Fitting a nanobody to a YgjP-like metallopeptidase domain

A patch of exposed methionine and proline, bordered by aspartates and lysines, poses a mixed chemical problem. A binder has to cover the nonpolar surface while compensating any charged groups that it strips of water. Here the patch is a largely helical site on a YgjP-like metallopeptidase domain-containing protein from Katanobacteria, and the binder is a nanobody. All the structures and binding effects that follow are computed, not measured.

The target sequence is: MLSRNDKPNREYARRIIENAVEALAGVHGLSYNRIAVRNQKTRLGSCSSKKNLNFNWQIVKFPEEHMKYVIKHELAHLVHQNHSKHFWDYVMMLDPDFKIHRRWIKENYRKFIK

The starting nanobody is: QVQLVESGGGLVQPGGSLRLSCAASRSLSSFEAMGWYRQAPGKERESVASHFSSGNILYADSVKGRFTISRDNAKNTVYLQMNSLKPEDTAVYYCTTILETEGRASWGQGTQVTVSS

Computed backbone of the complex, before any changes:
């Protein structure tokens, strides 16, 4: 449900997110099937069992470190499907400050996500 | 604040070994995670080895079988034993710890490892 006025912003956001996903997955040796960048209001990102990554385009509005955390969280699902202890250890390895980013998002996302 | 002091870096021939040490200013039992990251010039910082309070240990694929993370709780020290060193292991190595109570990472100043003939 994209408005005409949002179309250039969403295309730009898609390129930013895709480039960041490719760079971060490459650094960590991770493989994924495809990326979709959507206007999904209930989730910032997701990873299916088929390794399809999805992101809310508006995460580009976050400060870069918080946007990168959203991406790293979903990349960790390529290795650990559920939110087990092993999943969170893997997230911590990818982003040692992840608890700070997660807290910031919880406290601030409404300022950015419409 | 956690203070971390790395040592043991240096110049070594390919195939050689080094042991890095990281002395922490707090008991190792206070950390949710402790580990080693490295950064080569012009490259992104990457994880090398991590030891978690869960008991889980993770290694980068590029170092599996060659590097071993360990610790000495009595000395508040984390070690990285690096064997069969390769030129691509050349980097500044950083000790990292994360306090259980807040999740903020602490970083040492780094120790240079250079693998060159």
């Amino acid at each position: 449900m994209l408005s005409r006025n949002d179309k250039p912003n969403r295309e730009y956001a898609r390129r930013i997110i895709e480039n960041a996903v490719e760079a971060l997955a490459g650094v960590h040796g991770l493989s994924y099937n495809r990326i979709a960048v959507r206007n999904q209001k209930t989730r910032l990102g997701s990873c299916s069992s088929k390794k399809n990554l999805n992101f809310n385009w508006q995460i580009v509005k976050f400060p870069e470190e918080h946007m990168k955390y959203v991406i790293k969280h979903e990349l960790a699902h390529l290795v650990h499907q559920n939110h087990s202890k092993h999943f969170w250890d893997y997230v911590m390895m990818l982003d040692p400050d992840f608890k700070i980013h997660r807290r910031w998002i919880k406290e601030n996302y409404r300022k950015f996500i419409k | 604040q956690v203070q971390l002091v790395e040592s043991g870096g240096g110049l070594v021939q390919p195939g050689g070994s080094l042991r890095l040490s990281c002395a922490a200013s707090r008991s190792l039992s206070s950390f949710e995670a402790m580990g080693w990251y490295r950064q080569a010039p012009g490259k992104e910082r990457e994880s090398v080895a991590s030891h978690f309070s869960s008991g889980n240990i993770l290694y980068a694929d590029s170092v599996k079988g060659r590097f071993t993370i360990s610790r000495d709780n009595a000395k508040n020290t984390v070690y990285l034993q690096m064997n069969s060193l390769k030129p691509e292991d050349t980097a500044v190595y950083y000790c990292t710890t994360i306090l259980e109570t807040e999740g903020r990472a602490s970083w040492g100043q780094g120790t240079q490892v250079t693998v060159s003939s």

Numbering runs sequentially along each chain rather than by an antibody scheme. The nanobody begins with its CDR loops and part of its framework against target Met92, Met93 and Pro96, with target Asp89, Asp97 and Lys99 alongside. Each mutant is made from and compared with the reference, meaning the best design so far, initially the starting nanobody.

The first mutant changes glutamate 102 to threonine and alanine 105 to serine, both in CDR3. Glu102 has no lasting contact with the target, whereas Ala105 rests on target Pro96 and hydrogen bonds through its backbone to Asp97. The pair is predicted to be neutral, so the reference stays. Ser105 adds a hydrogen bond to target Asp97 but gives up the proline contact, perhaps an even trade. Thr102 remains unengaged, and nanobody Asn56 gains a bond to target Asp89.

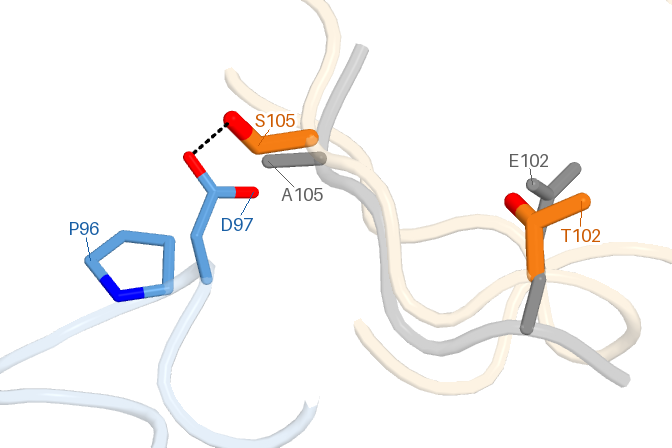
Alanine 105 to serine and glutamate 102 to threonine, with old side chains gray, new ones orange, and target Pro96 and Asp97 blue. Here and below, any dashes link polar atoms that lie close in one sampled model; the text counts only contacts that most of the models share.

Next come leucine 58 to isoleucine in CDR2 and isoleucine 98 to valine in CDR3. Leu58 lies against target Tyr90 and Met93, and Ile98 against target Met92 and Pro96. Predicted affinity is higher, and both substitutions enter the reference. The new residues keep the same partners, while nanobody Ala33 reaches target Met92, nanobody Thr96 meets target Pro96, and nanobody Asn56 bonds to target Asp89. The reshaped side chains may let the surfaces settle closer, though neither can be credited alone.

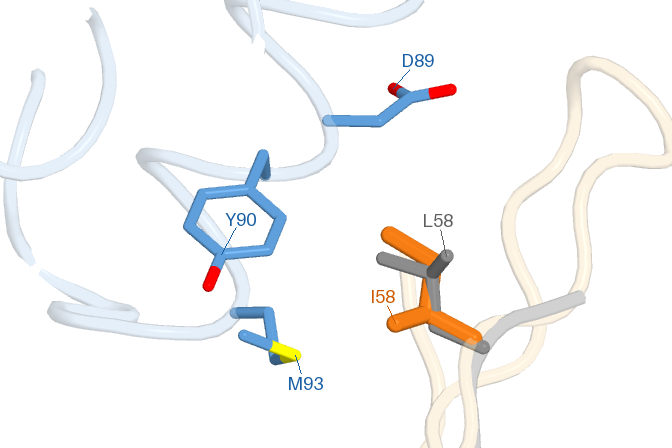
Leucine 58 to isoleucine, beside target Asp89, Tyr90 and Met93.

In CDR3, arginine 104 to tryptophan is paired with alanine 105 to valine. Arg104 leans on target Ile100, and Ala105 sits at target Pro96 and Asp97. The mutant ranks far lower and is dropped. It cannot be placed reliably on the target, so there are no new contacts to read. A branched residue at 105 might disturb the backbone hydrogen bond, but the bulky tryptophan could also be responsible.

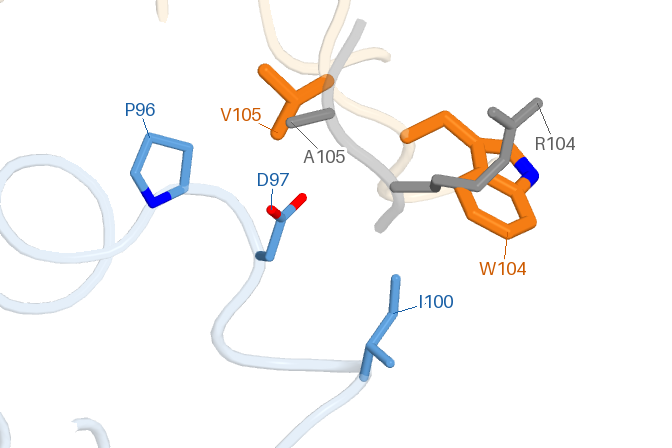
Alanine 105 to valine and arginine 104 to tryptophan, with target Pro96, Asp97 and Ile100.

Another mutant returns isoleucine 58 to leucine, over target Tyr90 and Met93, and changes arginine 104 to leucine, next to target Ile100. The modelled interaction gets weaker, and neither is kept. Both leucines retain those partners, so the contacts do not explain the loss. Side-chain shape at 58 or the missing charge at 104 may matter.

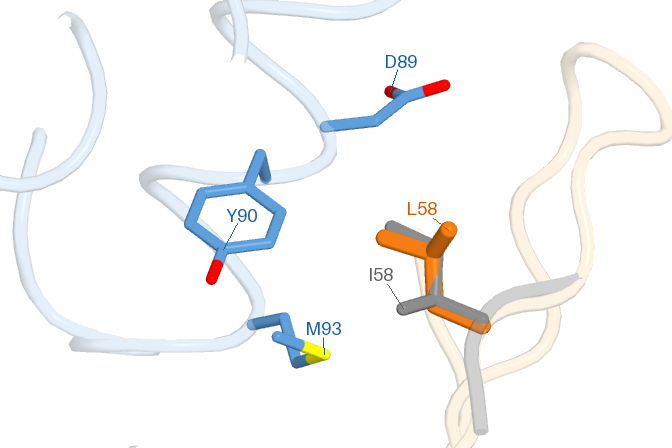
Isoleucine 58 to leucine, with target Asp89, Tyr90 and Met93.

Glutamate 32 to aspartate in CDR1 comes with serine 54 to proline in CDR2. Glu32 touches target Met92 and forms a salt bridge with Lys99; Ser54 touches target Lys85 and hydrogen bonds to Asp89. The combination is predicted to be strongly deleterious and is discarded. No dependable binding geometry emerges. Aspartate may be too short for the salt bridge, while proline removes a hydroxyl and constrains the loop.

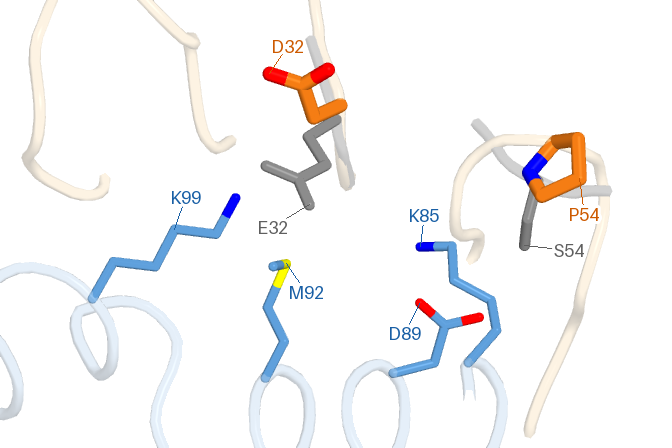
Glutamate 32 to aspartate and serine 54 to proline, laid onto the reference pose with target Lys85, Asp89, Met92 and Lys99.

Phenylalanine 52 to tyrosine in CDR2 is then combined with alanine 105 to valine. Phe52 covers target Asp89, Met92 and Met93, while Ala105 adjoins target Pro96 and Asp97. Predicted affinity is much lower, and the reference stands. The arrangement of the complex is uncertain, so I can only suggest that the added hydroxyl or the branched valine lacks room.

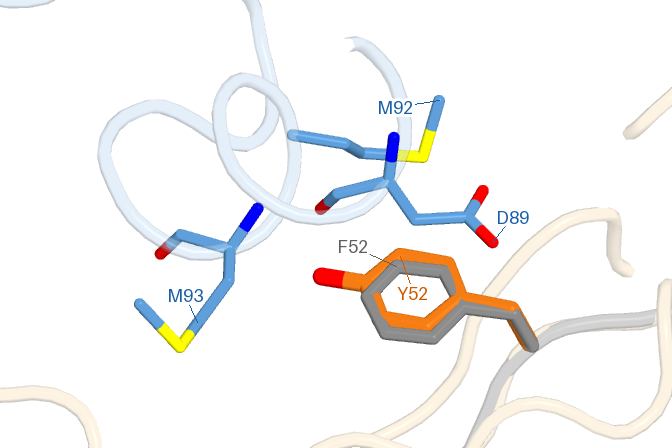
Phenylalanine 52 to tyrosine, superimposed on the reference pose with target Asp89, Met92 and Met93.

A related mutant alters the same contacts with phenylalanine 52 to tyrosine and alanine 105 to threonine. It too ranks far lower, has no trustworthy placement and is set aside. Threonine is shaped like valine but polar, so polarity at 105 does not rescue this pair. Because tyrosine is present both times, its effect cannot be separated from that of branching.

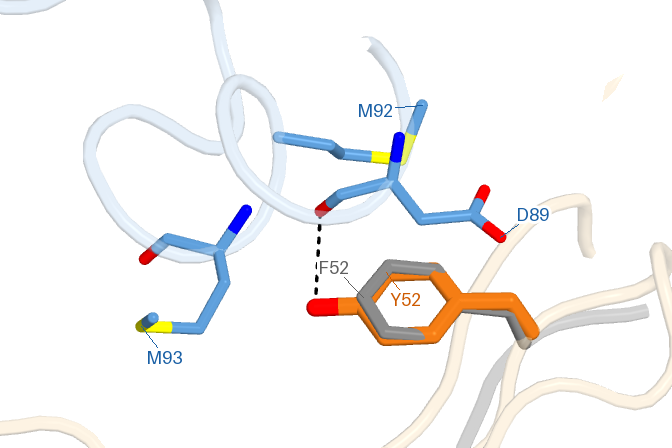
Phenylalanine 52 to tyrosine, near target Asp89, Met92 and Met93.

Valine 98 to phenylalanine and glycine 103 to tryptophan put aromatic rings into CDR3. Val98 contacts target Met92 and Pro96, while Gly103 only grazes target Pro96, Asp97, Lys99 and Ile100. Together they are expected to reduce affinity sharply, and are not retained. Phe98 keeps the valine's partners, Trp103 lies on target Lys99, Ile100 and Arg103, and nanobody Arg104 gains a salt bridge to target Asp97. However, nanobody Thr96 leaves target Pro96. The rings may gain peripheral contact at the expense of the central fit.

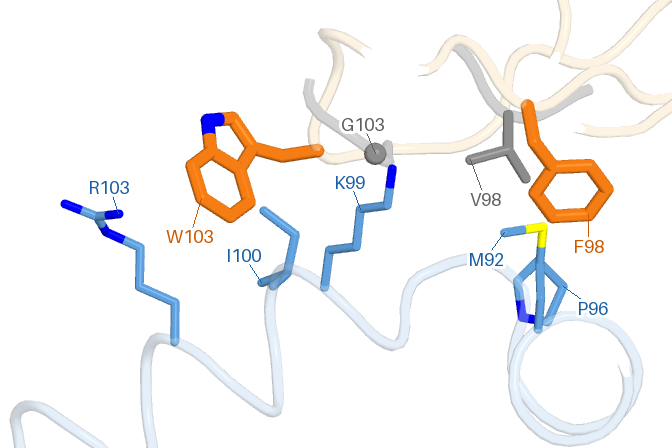
Glycine 103 to tryptophan and valine 98 to phenylalanine, with target Met92, Pro96, Lys99, Ile100 and Arg103.

Alanine 33 to methionine in CDR1 is tried with alanine 105 to serine. Ala33 touches target Met92, and Ala105 still meets target Pro96 and Asp97. This is predicted to be beneficial and becomes the reference. Met33 spans target Met92 and Pro96, while Ser105 keeps the alanine's contacts and adds a hydrogen bond to target Asp97. Nanobody Tyr37 and Phe52 lose their packing on target Pro96 and Met93, respectively. Since the earlier pair containing Ser105 is neutral, flexible methionine filling nonpolar space is a plausible explanation, but it is not tested alone.

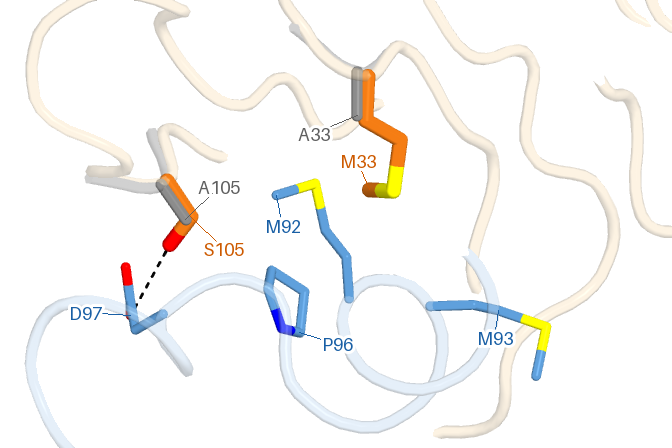
Alanine 105 to serine and alanine 33 to methionine, with target Met92, Met93, Pro96 and Asp97.

Within CDR2, serine 50 to glycine accompanies phenylalanine 52 to lysine. Ser50 just brushes target Met93, and Phe52 now rests on target Asp89 and Met92. The modelled interaction gets stronger, and both are carried forward. Gly50 remains marginal, while Lys52 preserves the packing and forms a salt bridge with target Asp89. Nanobody Met33 and Tyr37 gain contact with target Met93, and Tyr37 recovers target Pro96. In exchange, nanobody Glu32 loses a salt bridge to target Lys85, and nanobody Ser54 its bond to target Asp89. Lysine's hydrocarbon stem and charged tip seem suited to this boundary, though the room left by glycine may also help.

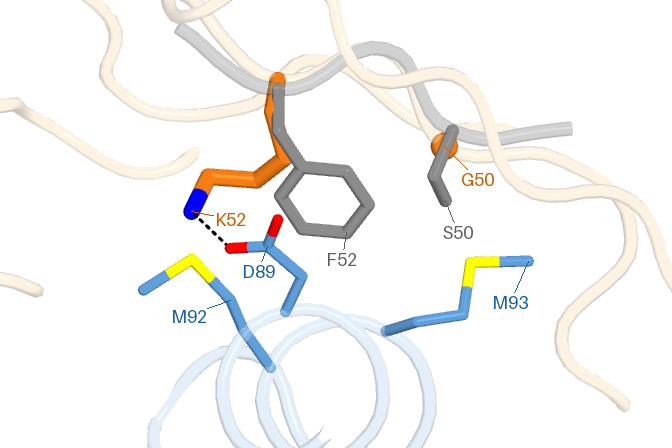
Phenylalanine 52 to lysine and serine 50 to glycine, beside target Asp89, Met92 and Met93.

The next substitutions are glutamate 32 to glutamine and isoleucine 58 to arginine. Glu32 engages target Met92 and Lys99, and Ile58 lies across target Asp89, Tyr90 and Met93. This mutant ranks far below the reference, which stays. Gln32 keeps the methionine contact without the salt bridge, and Arg58 keeps only target Tyr90 and Met93. Nanobody Met33 loses target Met93 and Pro96, and nanobody Ser47 loses a backbone bond to target His28. Removing a paired charge and placing a new one on nonpolar surface could both be costly.

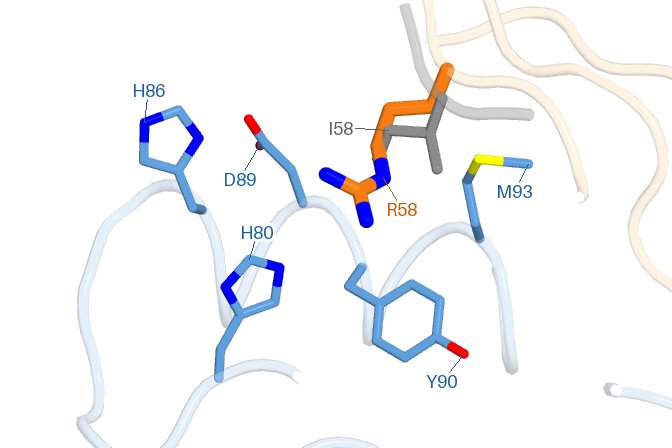
Isoleucine 58 to arginine, among target His80, His86, Asp89, Tyr90 and Met93.

Isoleucine 58 to leucine appears again, now with serine 105 to phenylalanine. The isoleucine contacts target Asp89, Tyr90 and Met93, and the serine target Pro96 and Asp97. Predicted affinity falls steeply, so neither is adopted. Without a credible complex to inspect, I suspect that the ring cannot fit where serine does, although leucine may contribute.

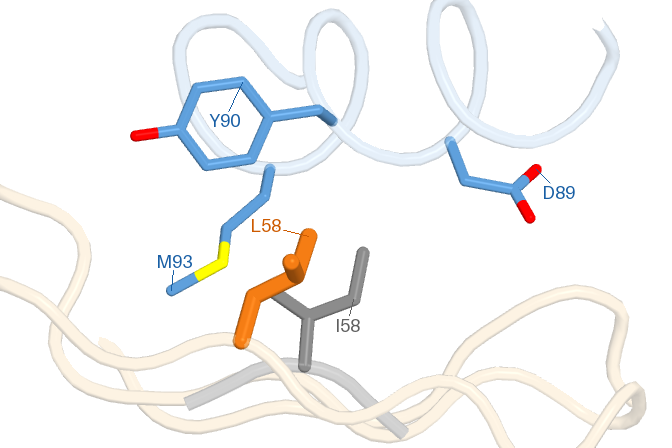
Isoleucine 58 to leucine, alongside target Asp89, Tyr90 and Met93.

Glycine 103 to valine is coupled with serine 105 to tyrosine. Gly103 skims target Pro96, Asp97 and Ile100, and Ser105 hydrogen bonds to that same aspartate. The modelled interaction is far weaker, leaving the reference unchanged. The binding mode is unresolved; valine could restrict a turn that glycine permits, and tyrosine could crowd the target loop.

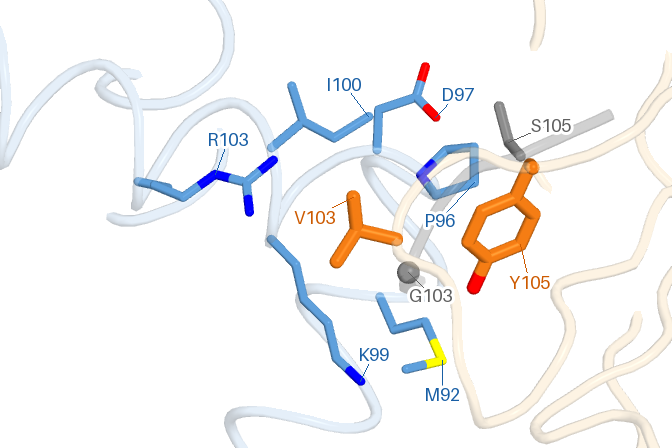
Serine 105 to tyrosine and glycine 103 to valine, with target Pro96, Asp97, Ile100 and their neighbours.

Glutamate 32 to isoleucine and valine 98 to histidine both alter residues touching target Met92. The glutamate also pairs with target Lys99, and the valine meets target Pro96. They are expected to reduce affinity greatly and are not kept. Both new residues touch target Met92, but the salt bridge is gone, and His98 trades packing on target Pro96 for a hydrogen bond to its backbone. Nanobody Met33 also leaves that proline, and framework contacts with target Val27 and His28 are lost. New salt bridges from nanobody Arg104 to target Glu65 and Asp97 apparently cannot compensate.

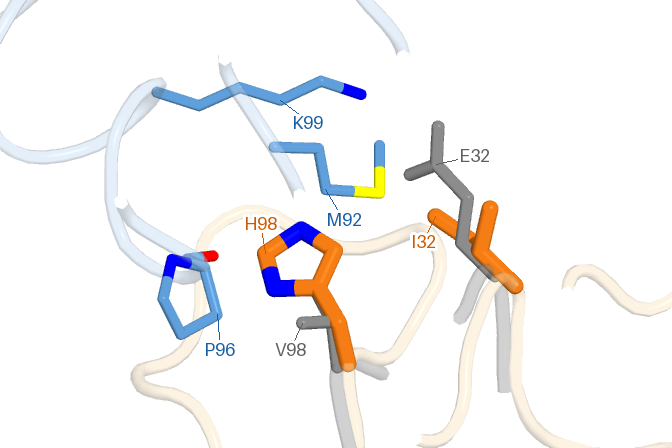
Valine 98 to histidine and glutamate 32 to isoleucine, with target Met92, Pro96 and Lys99.

Lysine 52 to arginine is tested with serine 105 to tyrosine. Lys52 pairs with target Asp89 and touches Met92, while Ser105 sits against target Pro96 and Asp97. The mutant ranks much lower and is discarded, with no well-defined pose. Arginine preserves the charge, which makes the bulky tyrosine my first suspect, without clearing arginine.

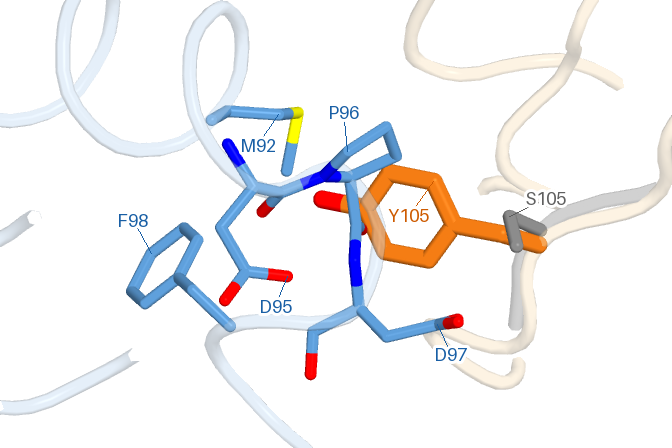
Serine 105 to tyrosine, laid onto the reference pose with target Met92, Asp95, Pro96, Asp97 and Phe98.

Glycine 103 to lysine and serine 105 to lysine bring positive charge toward target Asp97, which the glycine grazes and the serine hydrogen bonds to. The pair is predicted to be highly deleterious, and the reference holds. No reliable orientation is found. A nearby opposite charge probably offers little if long side chains cannot be accommodated.

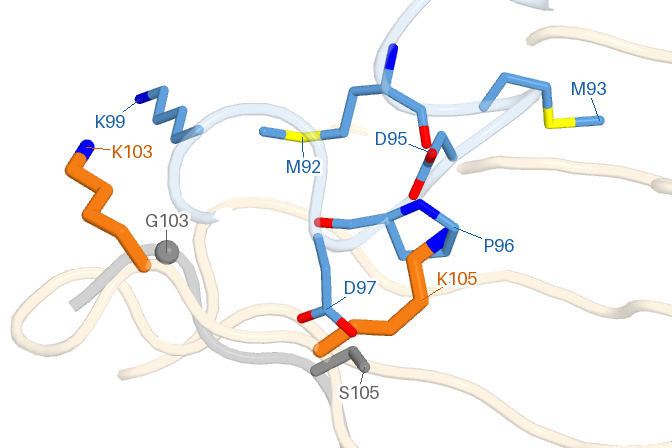
Serine 105 to lysine and glycine 103 to lysine, overlaid on the reference pose around target Asp95, Pro96, Asp97 and Lys99.

Asparagine 56 to glutamate in CDR2 is joined by serine 105 to arginine. The old residues hydrogen bond to target Asp89 and Asp97, respectively, and the serine also touches target Pro96. Predicted affinity is far lower, and both are dropped. The complex is too uncertain to assign contacts, but glutamate could repel target Asp89, and arginine may be too large at 105.

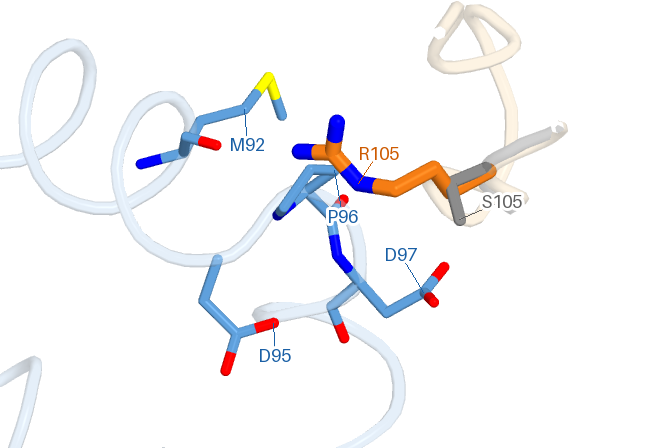
Serine 105 to arginine, placed on the reference pose with target Met92, Asp95, Pro96 and Asp97.

The best design overall carries alanine 33 to methionine, serine 50 to glycine, phenylalanine 52 to lysine, leucine 58 to isoleucine, isoleucine 98 to valine and alanine 105 to serine. It ranks far higher than the start, and its interface is predicted with confidence.

Its sequence is: QVQLVESGGGLVQPGGSLRLSCAASRSLSSFEMMGWYRQAPGKERESVAGHKSSGNIIYADSVKGRFTISRDNAKNTVYLQMNSLKPEDTAVYYCTTVLETEGRSSWGQGTQVTVSS

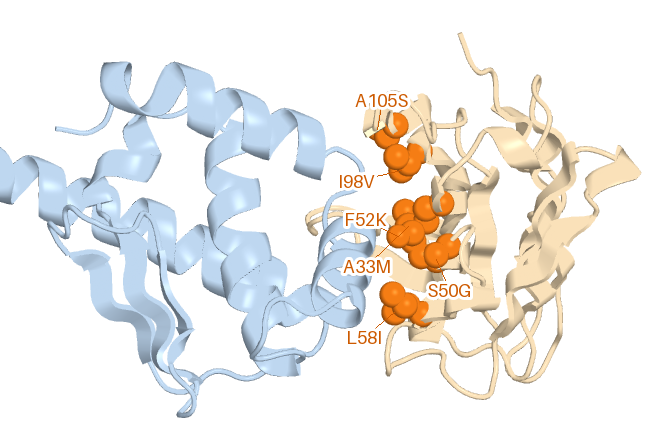
The whole final complex, with the target pale blue, the nanobody pale orange and side chains that differ from the start as orange spheres.

Against this target, the predictions favor covering Met92, Met93 and Pro96 with moderately sized nonpolar side chains: nanobody Met33, Ile58 and Val98, supported by framework Tyr37 and Trp107. Framework Glu44 and Ser47 extend the interface to target Val27, His28 and Lys68. Around the nonpolar centre they favor matched polar partners, with nanobody Glu32 for target Lys99, nanobody Lys52 and Asn56 for target Asp89, and a small residue at nanobody 105, serine or alanine, whose backbone can reach target Asp97.

They disfavor designs that replace nanobody Glu32 or Gly103, or put a ring at 98, arginine at 58 or anything larger than serine at 105. Because the substitutions come in pairs, these warnings are patterns rather than isolated effects, and the one at 105 recurs most. Extra contacts at the rim are not expected to repay a loss of close packing at the centre.